The target is a type II toxin-antitoxin system prevent-host-death family antitoxin from an unclassified Pseudarthrobacter.

Target sequence: MAAFELIMTITAENKAAMDHQIAEAERIAIARAVVDGTKGIMVTRHKPNLCTVVLSDEVPYGLTRERLLM

Starting nanobody binder, numbered sequentially along the chain: QVQLVESGGGLVQAGGSLRLSCAASGRTSSTYSMGWFRQAPGKEREFVAAIRLSTGLTYYADSVKGRFTISRDNAKNTVYLQMNSLKPEDTAVYYCAASEYFWYFGGPEYYDYWGQGTQVTVSS

Co-folded model of the target and the binder:
Amino acid sequence: MAAFELIMTITAENKAAMDHQIAEAERIAIARAVVDGTKGIMVTRHKPNLCTVVLSDEVPYGLTRERLLM
Amino acid sequence: QVQLVESGGGLVQAGGSLRLSCAASGRTSSTYSMGWFRQAPGKEREFVAAIRLSTGLTYYADSVKGRFTISRDNAKNTVYLQMNSLKPEDTAVYYCAASEYFWYFGGPEYYDYWGQGTQVTVSS
Repeated sequence: MAAFELIMTITAENKAAMDHQIAEAERIAIARAVVDGTKGIMVTRHKPNLCTVVLSDEVPYGLTRERLLM
Repeated sequence: QVQLVESGGGLVQAGGSLRLSCAASGRTSSTYSMGWFRQAPGKEREFVAAIRLSTGLTYYADSVKGRFTISRDNAKNTVYLQMNSLKPEDTAVYYCAASEYFWYFGGPEYYDYWGQGTQVTVSS
């Protein structure tokens, strides 16, 4: 099982709001990743209006990876 | 392949400003981030700034925070580095780089594409 920590679940009405909120969530996640020291960041776009940002041991420390499930 | 071409370097007095540009061409659709590195003579290439192309998230080296701003124009496949309050220690060759990942610690080993560099010289 991959280890992860959920930073934020984001719902947004448009692209600009989604991009802004992802950027803010990733800023928070970077701060957490530095303290943790073992995980990278995964940004998952589940639907056009739904995204999650997590720390994940599936992503190398120091890196953000983005994936699209839809 | 992605090709990167820098421009905007030159000679400037301390306290002055320059804006660097980096135009990307080729297979840019798989590029997630672009950034700037610099290398002074006898030193290792060091991270300056990066931007995540999808969201606009930026990250800066501590030495340039508050003075440099990275920005993007996705329609032109171009990123910019606005350098204000320049100091002699900012003198270096500035390289544009691109990656299919966003490296928030700025390690050069994970950037796939590099420009040829543009010289910035800051005189006192």

All structures and binding effects described here are computed predictions, not experimental findings.

## Candidate 1: Y101→L + Y104→P

Both replacements fall in the binder's CDR3. Y101 touches target L63, while Y104 lies against target I30, I41, G62 and L63 and hydrogen-bonds to the G62 backbone. With Y101→L + Y104→P, predicted affinity falls below that of the parent sequence, here the starting design. No reliable binding arrangement emerges. Proline lacks both an aromatic ring and a backbone NH, which may matter at 104, but the two effects cannot be separated.

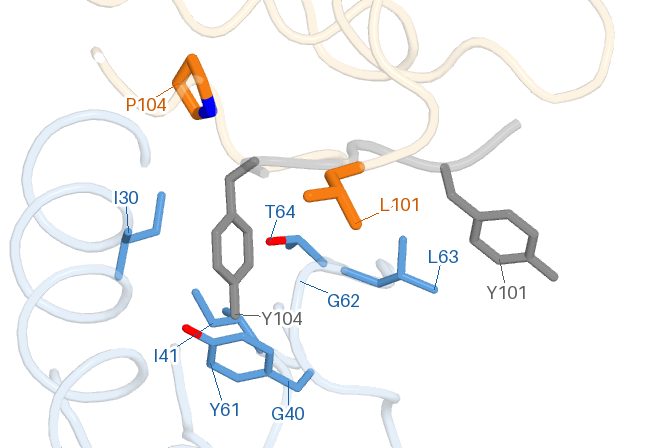
Y101→L + Y104→P near target I30, I41, G62 and L63, with old side chains gray, new ones orange and target residues blue. Only one of the repeated predictions is pictured each time, with dashes for its possible hydrogen bonds; the discussion ignores those that don't recur across predictions.

## Candidate 2: F105→W

Binder F105, in CDR3, rests on target loop residues Y61 and G62. F105→W is predicted to loosen the binder's hold. The complex cannot be modelled with confidence, so any difficulty in fitting the larger ring is conjecture.

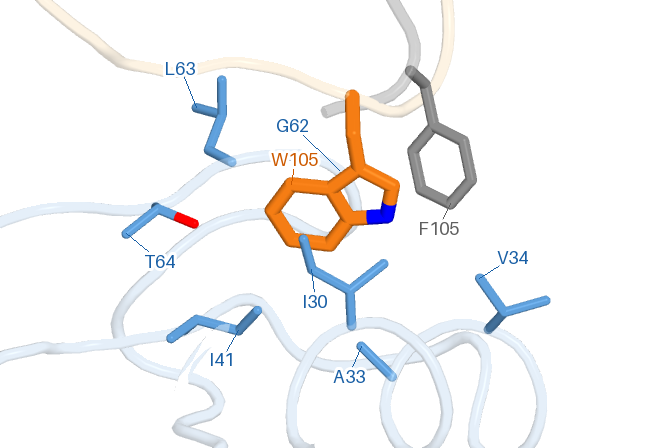
F105→W near target I30, A33, V34 and G62.

## Candidate 3: Y104→W + F105→W

These adjacent binder rings share target G62, with Y104 also reaching I30, I41 and L63, and F105 reaching Y61. Y104→W + F105→W renders the binder neither more nor less potent in the prediction, and the parent sequence stays.

W104 adds contacts with target A33, G40 and Y61 and a hydrogen bond to T64, while W105 trades G62 for V34. Since F105→W alone does worse, tryptophan at 104 appears to compensate for it.

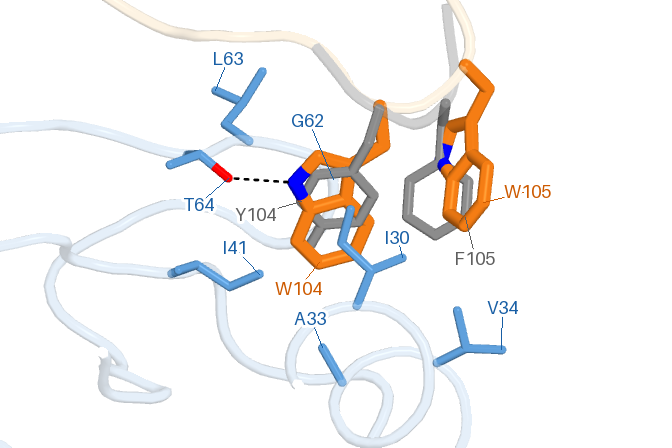
Y104→W + F105→W beside target I30, A33, V34, I41 and T64.

## Candidate 4: W103→P + Y104→W

In CDR3, binder W103 touches target G62 and L63, next to Y104 in its site by I30 and I41. Predicted binding strength with W103→P + Y104→W is far higher, and this candidate becomes the parent sequence.

P103 retains the L63 contact. W104 again spreads to target A33, G40 and Y61, and hydrogen-bonds to T64 and the backbones of G62 and L63. Binder Y101 gains target V59, P60 and T64, although CDR2 loses contacts with I22 and E26. The indole plausibly fills the space between the target's helix and strands, while proline may stiffen CDR3, but this pair does not apportion the credit.

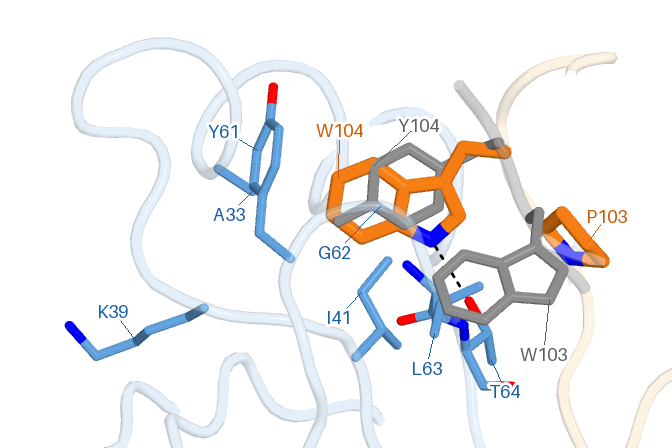
W103→P + Y104→W among target A33, I41, Y61, G62, L63 and T64.

## Candidate 5: P103→T + W104→Y

Binder P103 contacts target L63, and W104 spans the site from I30 to T64. Computed binding with P103→T + W104→Y worsens sharply, and no dependable complex is obtained. A freer backbone, a smaller ring or both could be responsible.

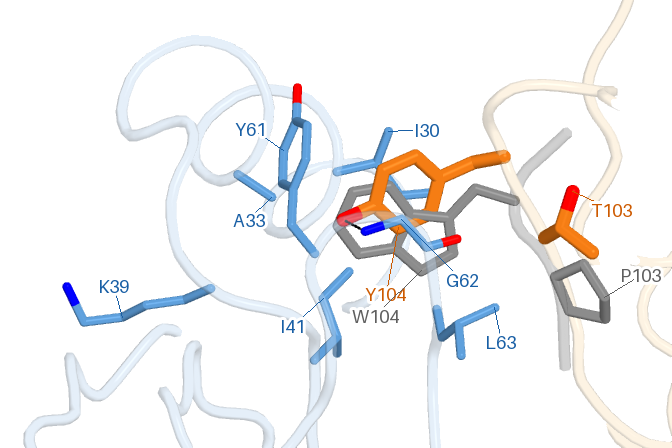
P103→T + W104→Y near target I30, A33, I41, G62 and L63.

## Candidate 6: Y32→R

In the parent sequence, CDR1 residue Y32 hydrogen-bonds to the backbone of target E66. With Y32→R, predicted affinity improves, and the replacement is carried forward. R32 makes no persistent contact with the target, so the contacts do not explain the gain. Longer-range attraction to the acidic E66 is one possibility.

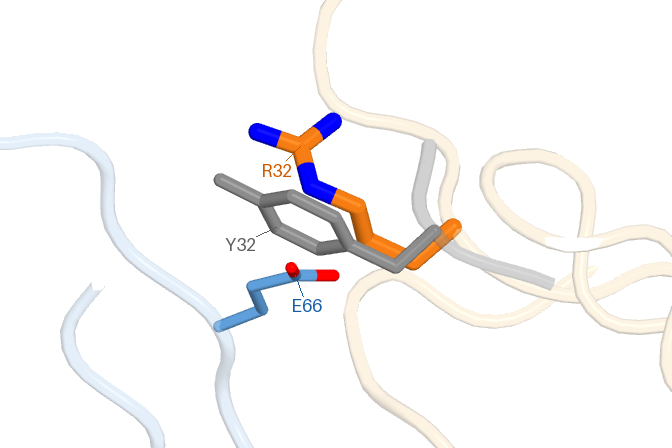
Y32→R beside target E66.

## Candidate 7: F102→Q

Binder F102, in CDR3, forms a backbone-to-backbone hydrogen bond with target T64 and leans on T64 and E66. F102→Q leaves the predicted hold about as it was and is not adopted. Q102 keeps only the backbone bond, which suggests that the aromatic ring contributes little.

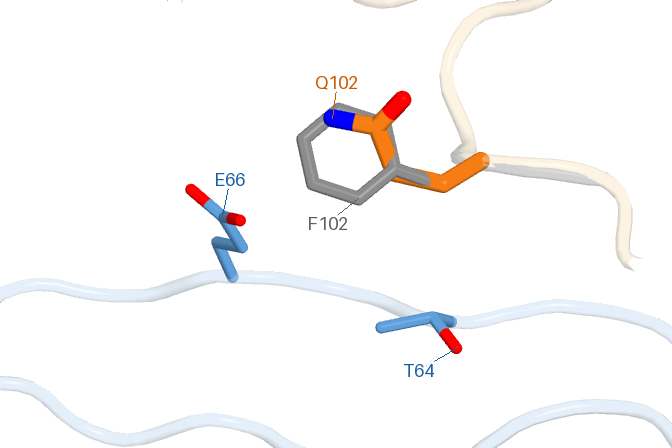
F102→Q beside target T64 and E66.

## Candidate 8: W104→Y

Binder W104 touches target I30, A33, G40, I41 and Y61 to L63, and hydrogen-bonds to G62, L63 and T64. W104→Y renders the binder far less potent in the prediction.

Tyrosine bonds to G62 but gives up A33, G40, Y61 and the bonds to L63 and T64. A new contact between binder F105 and target V34 does not compensate. This single replacement isolates the value of tryptophan, probably its broader surface and differently placed hydrogen-bond donor.

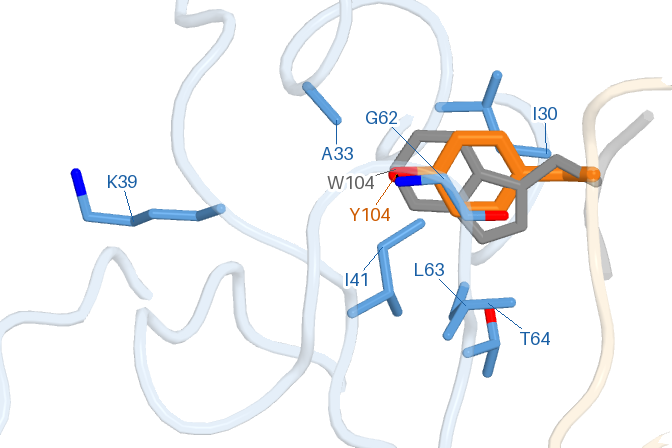
W104→Y among target I30, A33, I41, G62, L63 and T64.

## Candidate 9: F102→V

Binder F102 lies along the target strand, touching T64 and E66 and bonding to the T64 backbone. Binding strength for F102→V is predicted to be higher, and this candidate becomes the parent sequence.

V102 preserves the backbone bond and the E66 contact. Target E66 also gains a contact with binder R32 and a salt bridge with binder R52. Valine's β-branched side chain favors an extended backbone and may suit strand pairing, an advantage that phenylalanine and glutamine offer less.

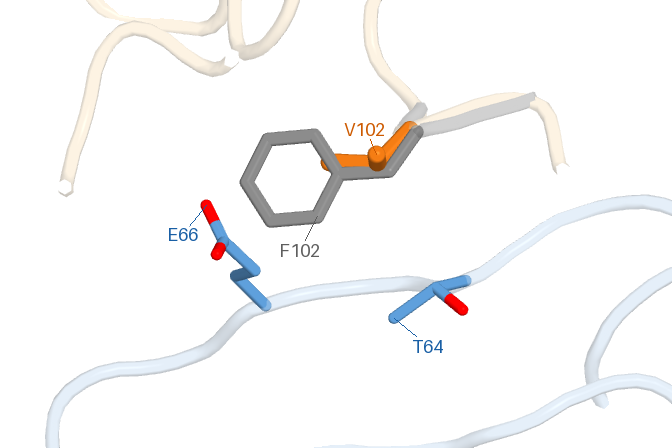
F102→V beside target T64 and E66.

## Candidate 10: F105→R

The ring of binder F105 covers target Y61 and G62. Modelled binding with F105→R worsens greatly. R105 still touches both residues and adds hydrogen bonds to each, while binder W104 trades target G40 for T64. The new bonds may not repay the cost of removing water from a charged group. With tryptophan also unfavorable on its own, the position seems to prefer a moderately sized nonpolar ring.

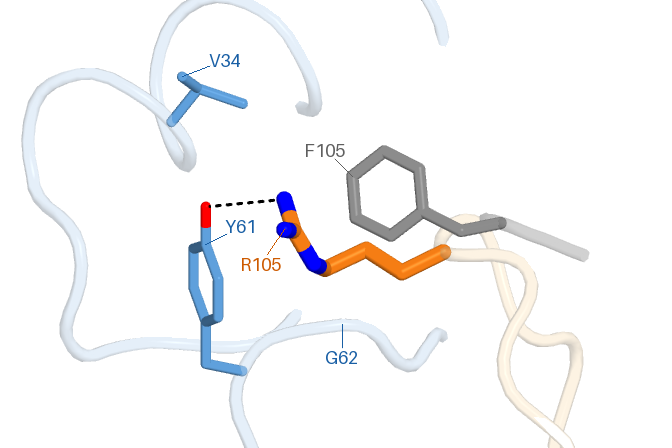
F105→R near target V34, Y61 and G62.

## Candidate 11: T55→H

Binder T55, in CDR2, touches D19 on the target helix. With T55→H, predicted affinity declines. H55 retains the contact and adds a hydrogen bond to D19, so the contacts do not account for the loss. An exposed hydrogen bond may be worth little when water can supply the same interaction.

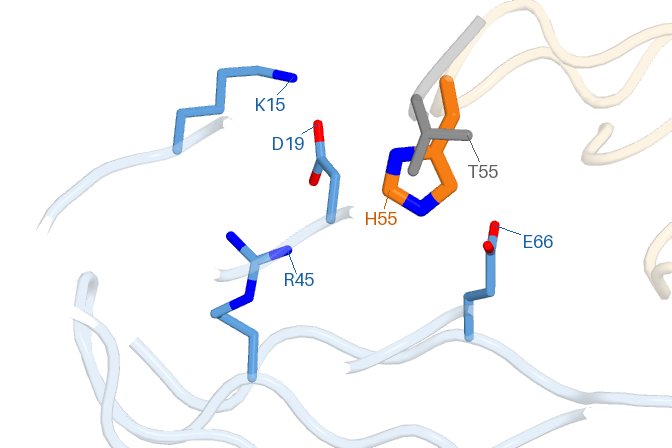
T55→H near target K15, D19, R45 and E66.

## Candidate 12: W104→Y

The parent sequence now carries V102, and its W104 still bridges target I30, A33 and I41 to the Y61–T64 segment. In this background, W104→Y leaves the predicted hold far looser. Y104 finds a hydrogen bond to the target K39 backbone but again loses A33, G40, Y61 and the bonds to L63 and T64. The preference for tryptophan thus persists with either residue at 102.

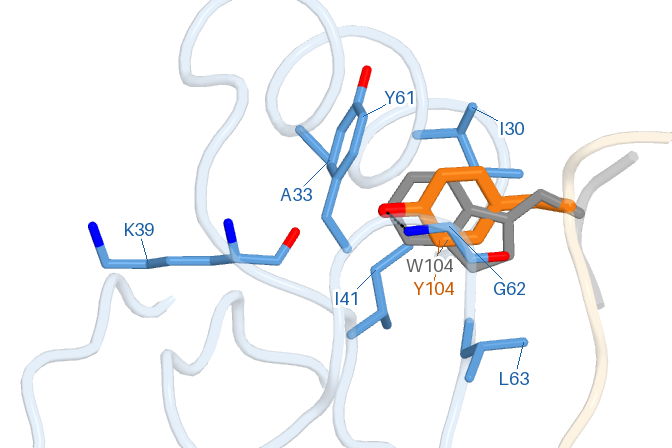
W104→Y among target I30, A33, K39, I41, Y61 and G62.

## Candidate 13: S54→Y + Y101→F

Binder S54, in CDR2, hydrogen-bonds to target E66 and, through its backbone, to K15. Binder Y101 covers target V59, P60, L63, T64 and R65. S54→Y + Y101→F renders the binder about equally potent in the prediction, and neither replacement is kept.

Y54 exchanges the E66 bond for contacts with target K15, R45 and L68, while F101 reproduces the contacts of tyrosine. The hydroxyl at 101 looks dispensable, although opposing effects could be cancelling.

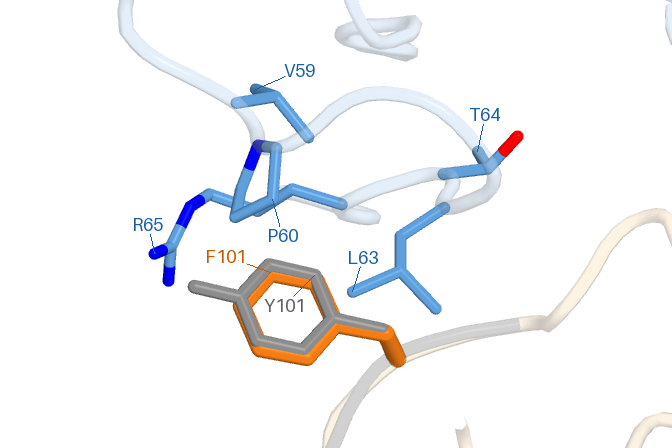
Y101→F against target V59, P60, L63, T64 and R65.

## Candidate 14: Y110→I

Binder Y110, late in CDR3, touches target L63. Predicted binding strength for Y110→I is far lower than for the parent sequence. I110 still reaches L63, but binder V102, P103 and F105 lose their contacts with target E66, L63 and Y61, respectively. These dispersed losses suggest that tyrosine supports the shape of the whole loop.

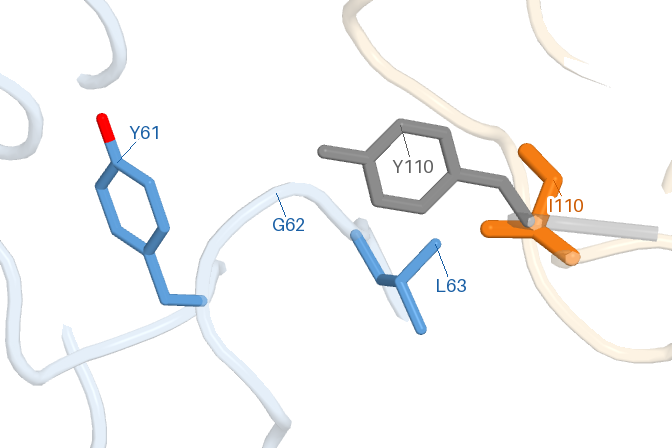
Y110→I near target Y61, G62 and L63.

## Candidate 15: R52→L

Binder R52, in CDR2, forms salt bridges with E26 on the target helix and E66 on the strand. Computed binding with R52→L worsens substantially. L52 has no lasting target contact, and binder R32 and F105 lose target E66 and G62, respectively. A short, neutral side chain presumably leaves both carboxylates without their positive partner.

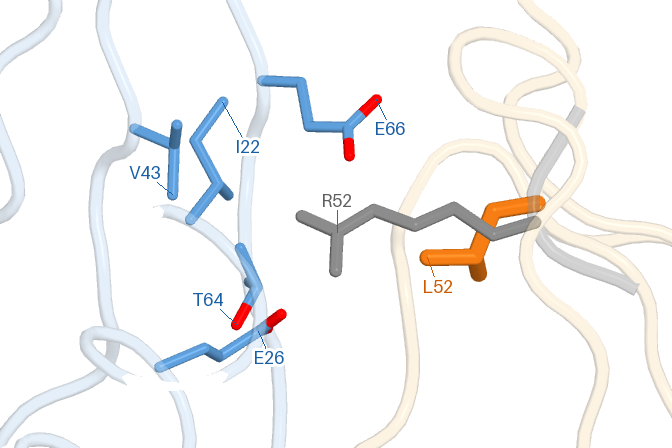
R52→L near target I22, E26, V43 and E66.

## Candidate 16: R32→N

In CDR1 of the parent sequence, R32 rests against target E66. With R32→N, predicted affinity drops. N32 only grazes E66, and binder V102 also loses that residue, despite a new salt bridge between binder E100 and target R65. Arginine's advantage over both asparagine and tyrosine is consistent with a preference for positive charge near E66.

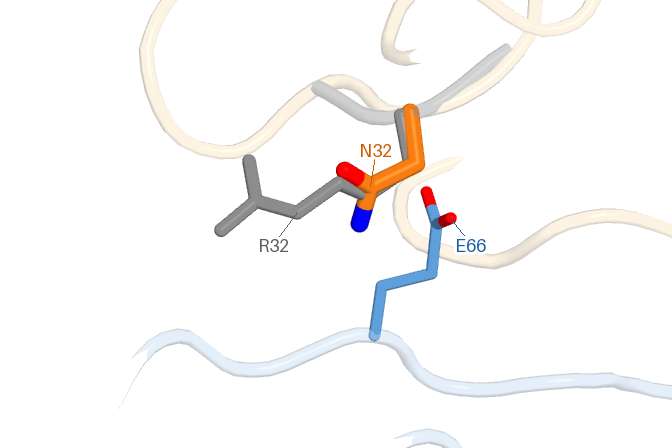
R32→N beside target E66.

## Candidate 17: Y101→V

The ring of binder Y101 extends across target V59, P60, L63, T64 and R65. Y101→V is predicted to leave the binder's hold much looser. V101 reaches only L63, and binder V102 loses target E66. Since phenylalanine preserves the coverage, a broad ring appears to be what this surface needs.

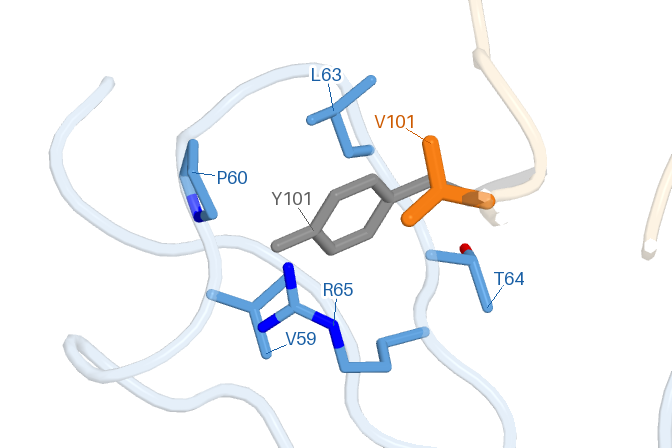
Y101→V near target V59, P60, L63, T64 and R65.

## What the predictions favor

The best design is candidate 9, which carries Y32→R + F102→V + W103→P + Y104→W. It has a confidently modelled interface and is predicted to bind far better than the starting nanobody.

Final sequence: QVQLVESGGGLVQAGGSLRLSCAASGRTSSTRSMGWFRQAPGKEREFVAAIRLSTGLTYYADSVKGRFTISRDNAKNTVYLQMNSLKPEDTAVYYCAASEYVPWFGGPEYYDYWGQGTQVTVSS

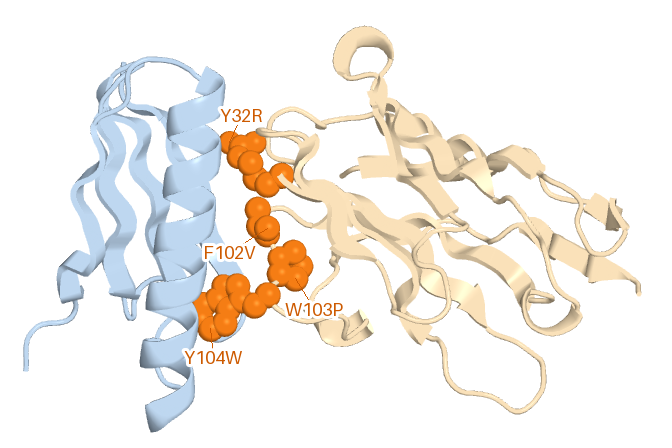
The final complex, with the target pale blue, the binder pale orange and side chains that differ from the start shown as orange spheres.

The predictions favor a CDR3 that follows target V59 to E66, with backbone hydrogen bonds from binder 102 to T64 and from binder 104 to G62. Tryptophan at 104 best fills the largely nonpolar site around target I30, A33, I41 and L63. It is flanked by an aromatic ring at 101, a compact valine at 102, phenylalanine at 105 and a supporting tyrosine at 110. Proline at 103 belongs to the favored combination, although its own contribution is never isolated. Near the target's acidic E26 and E66, the models favor arginine at binder 52 and, less decisively, at 32.

The changes to avoid are shrinking the ring at 104, replacing the rings at 101 or 110 with aliphatic side chains, putting arginine or tryptophan at 105, and removing either arginine near E66. Added hydrogen bonds, as with H55 and R105, do not by themselves improve predicted binding.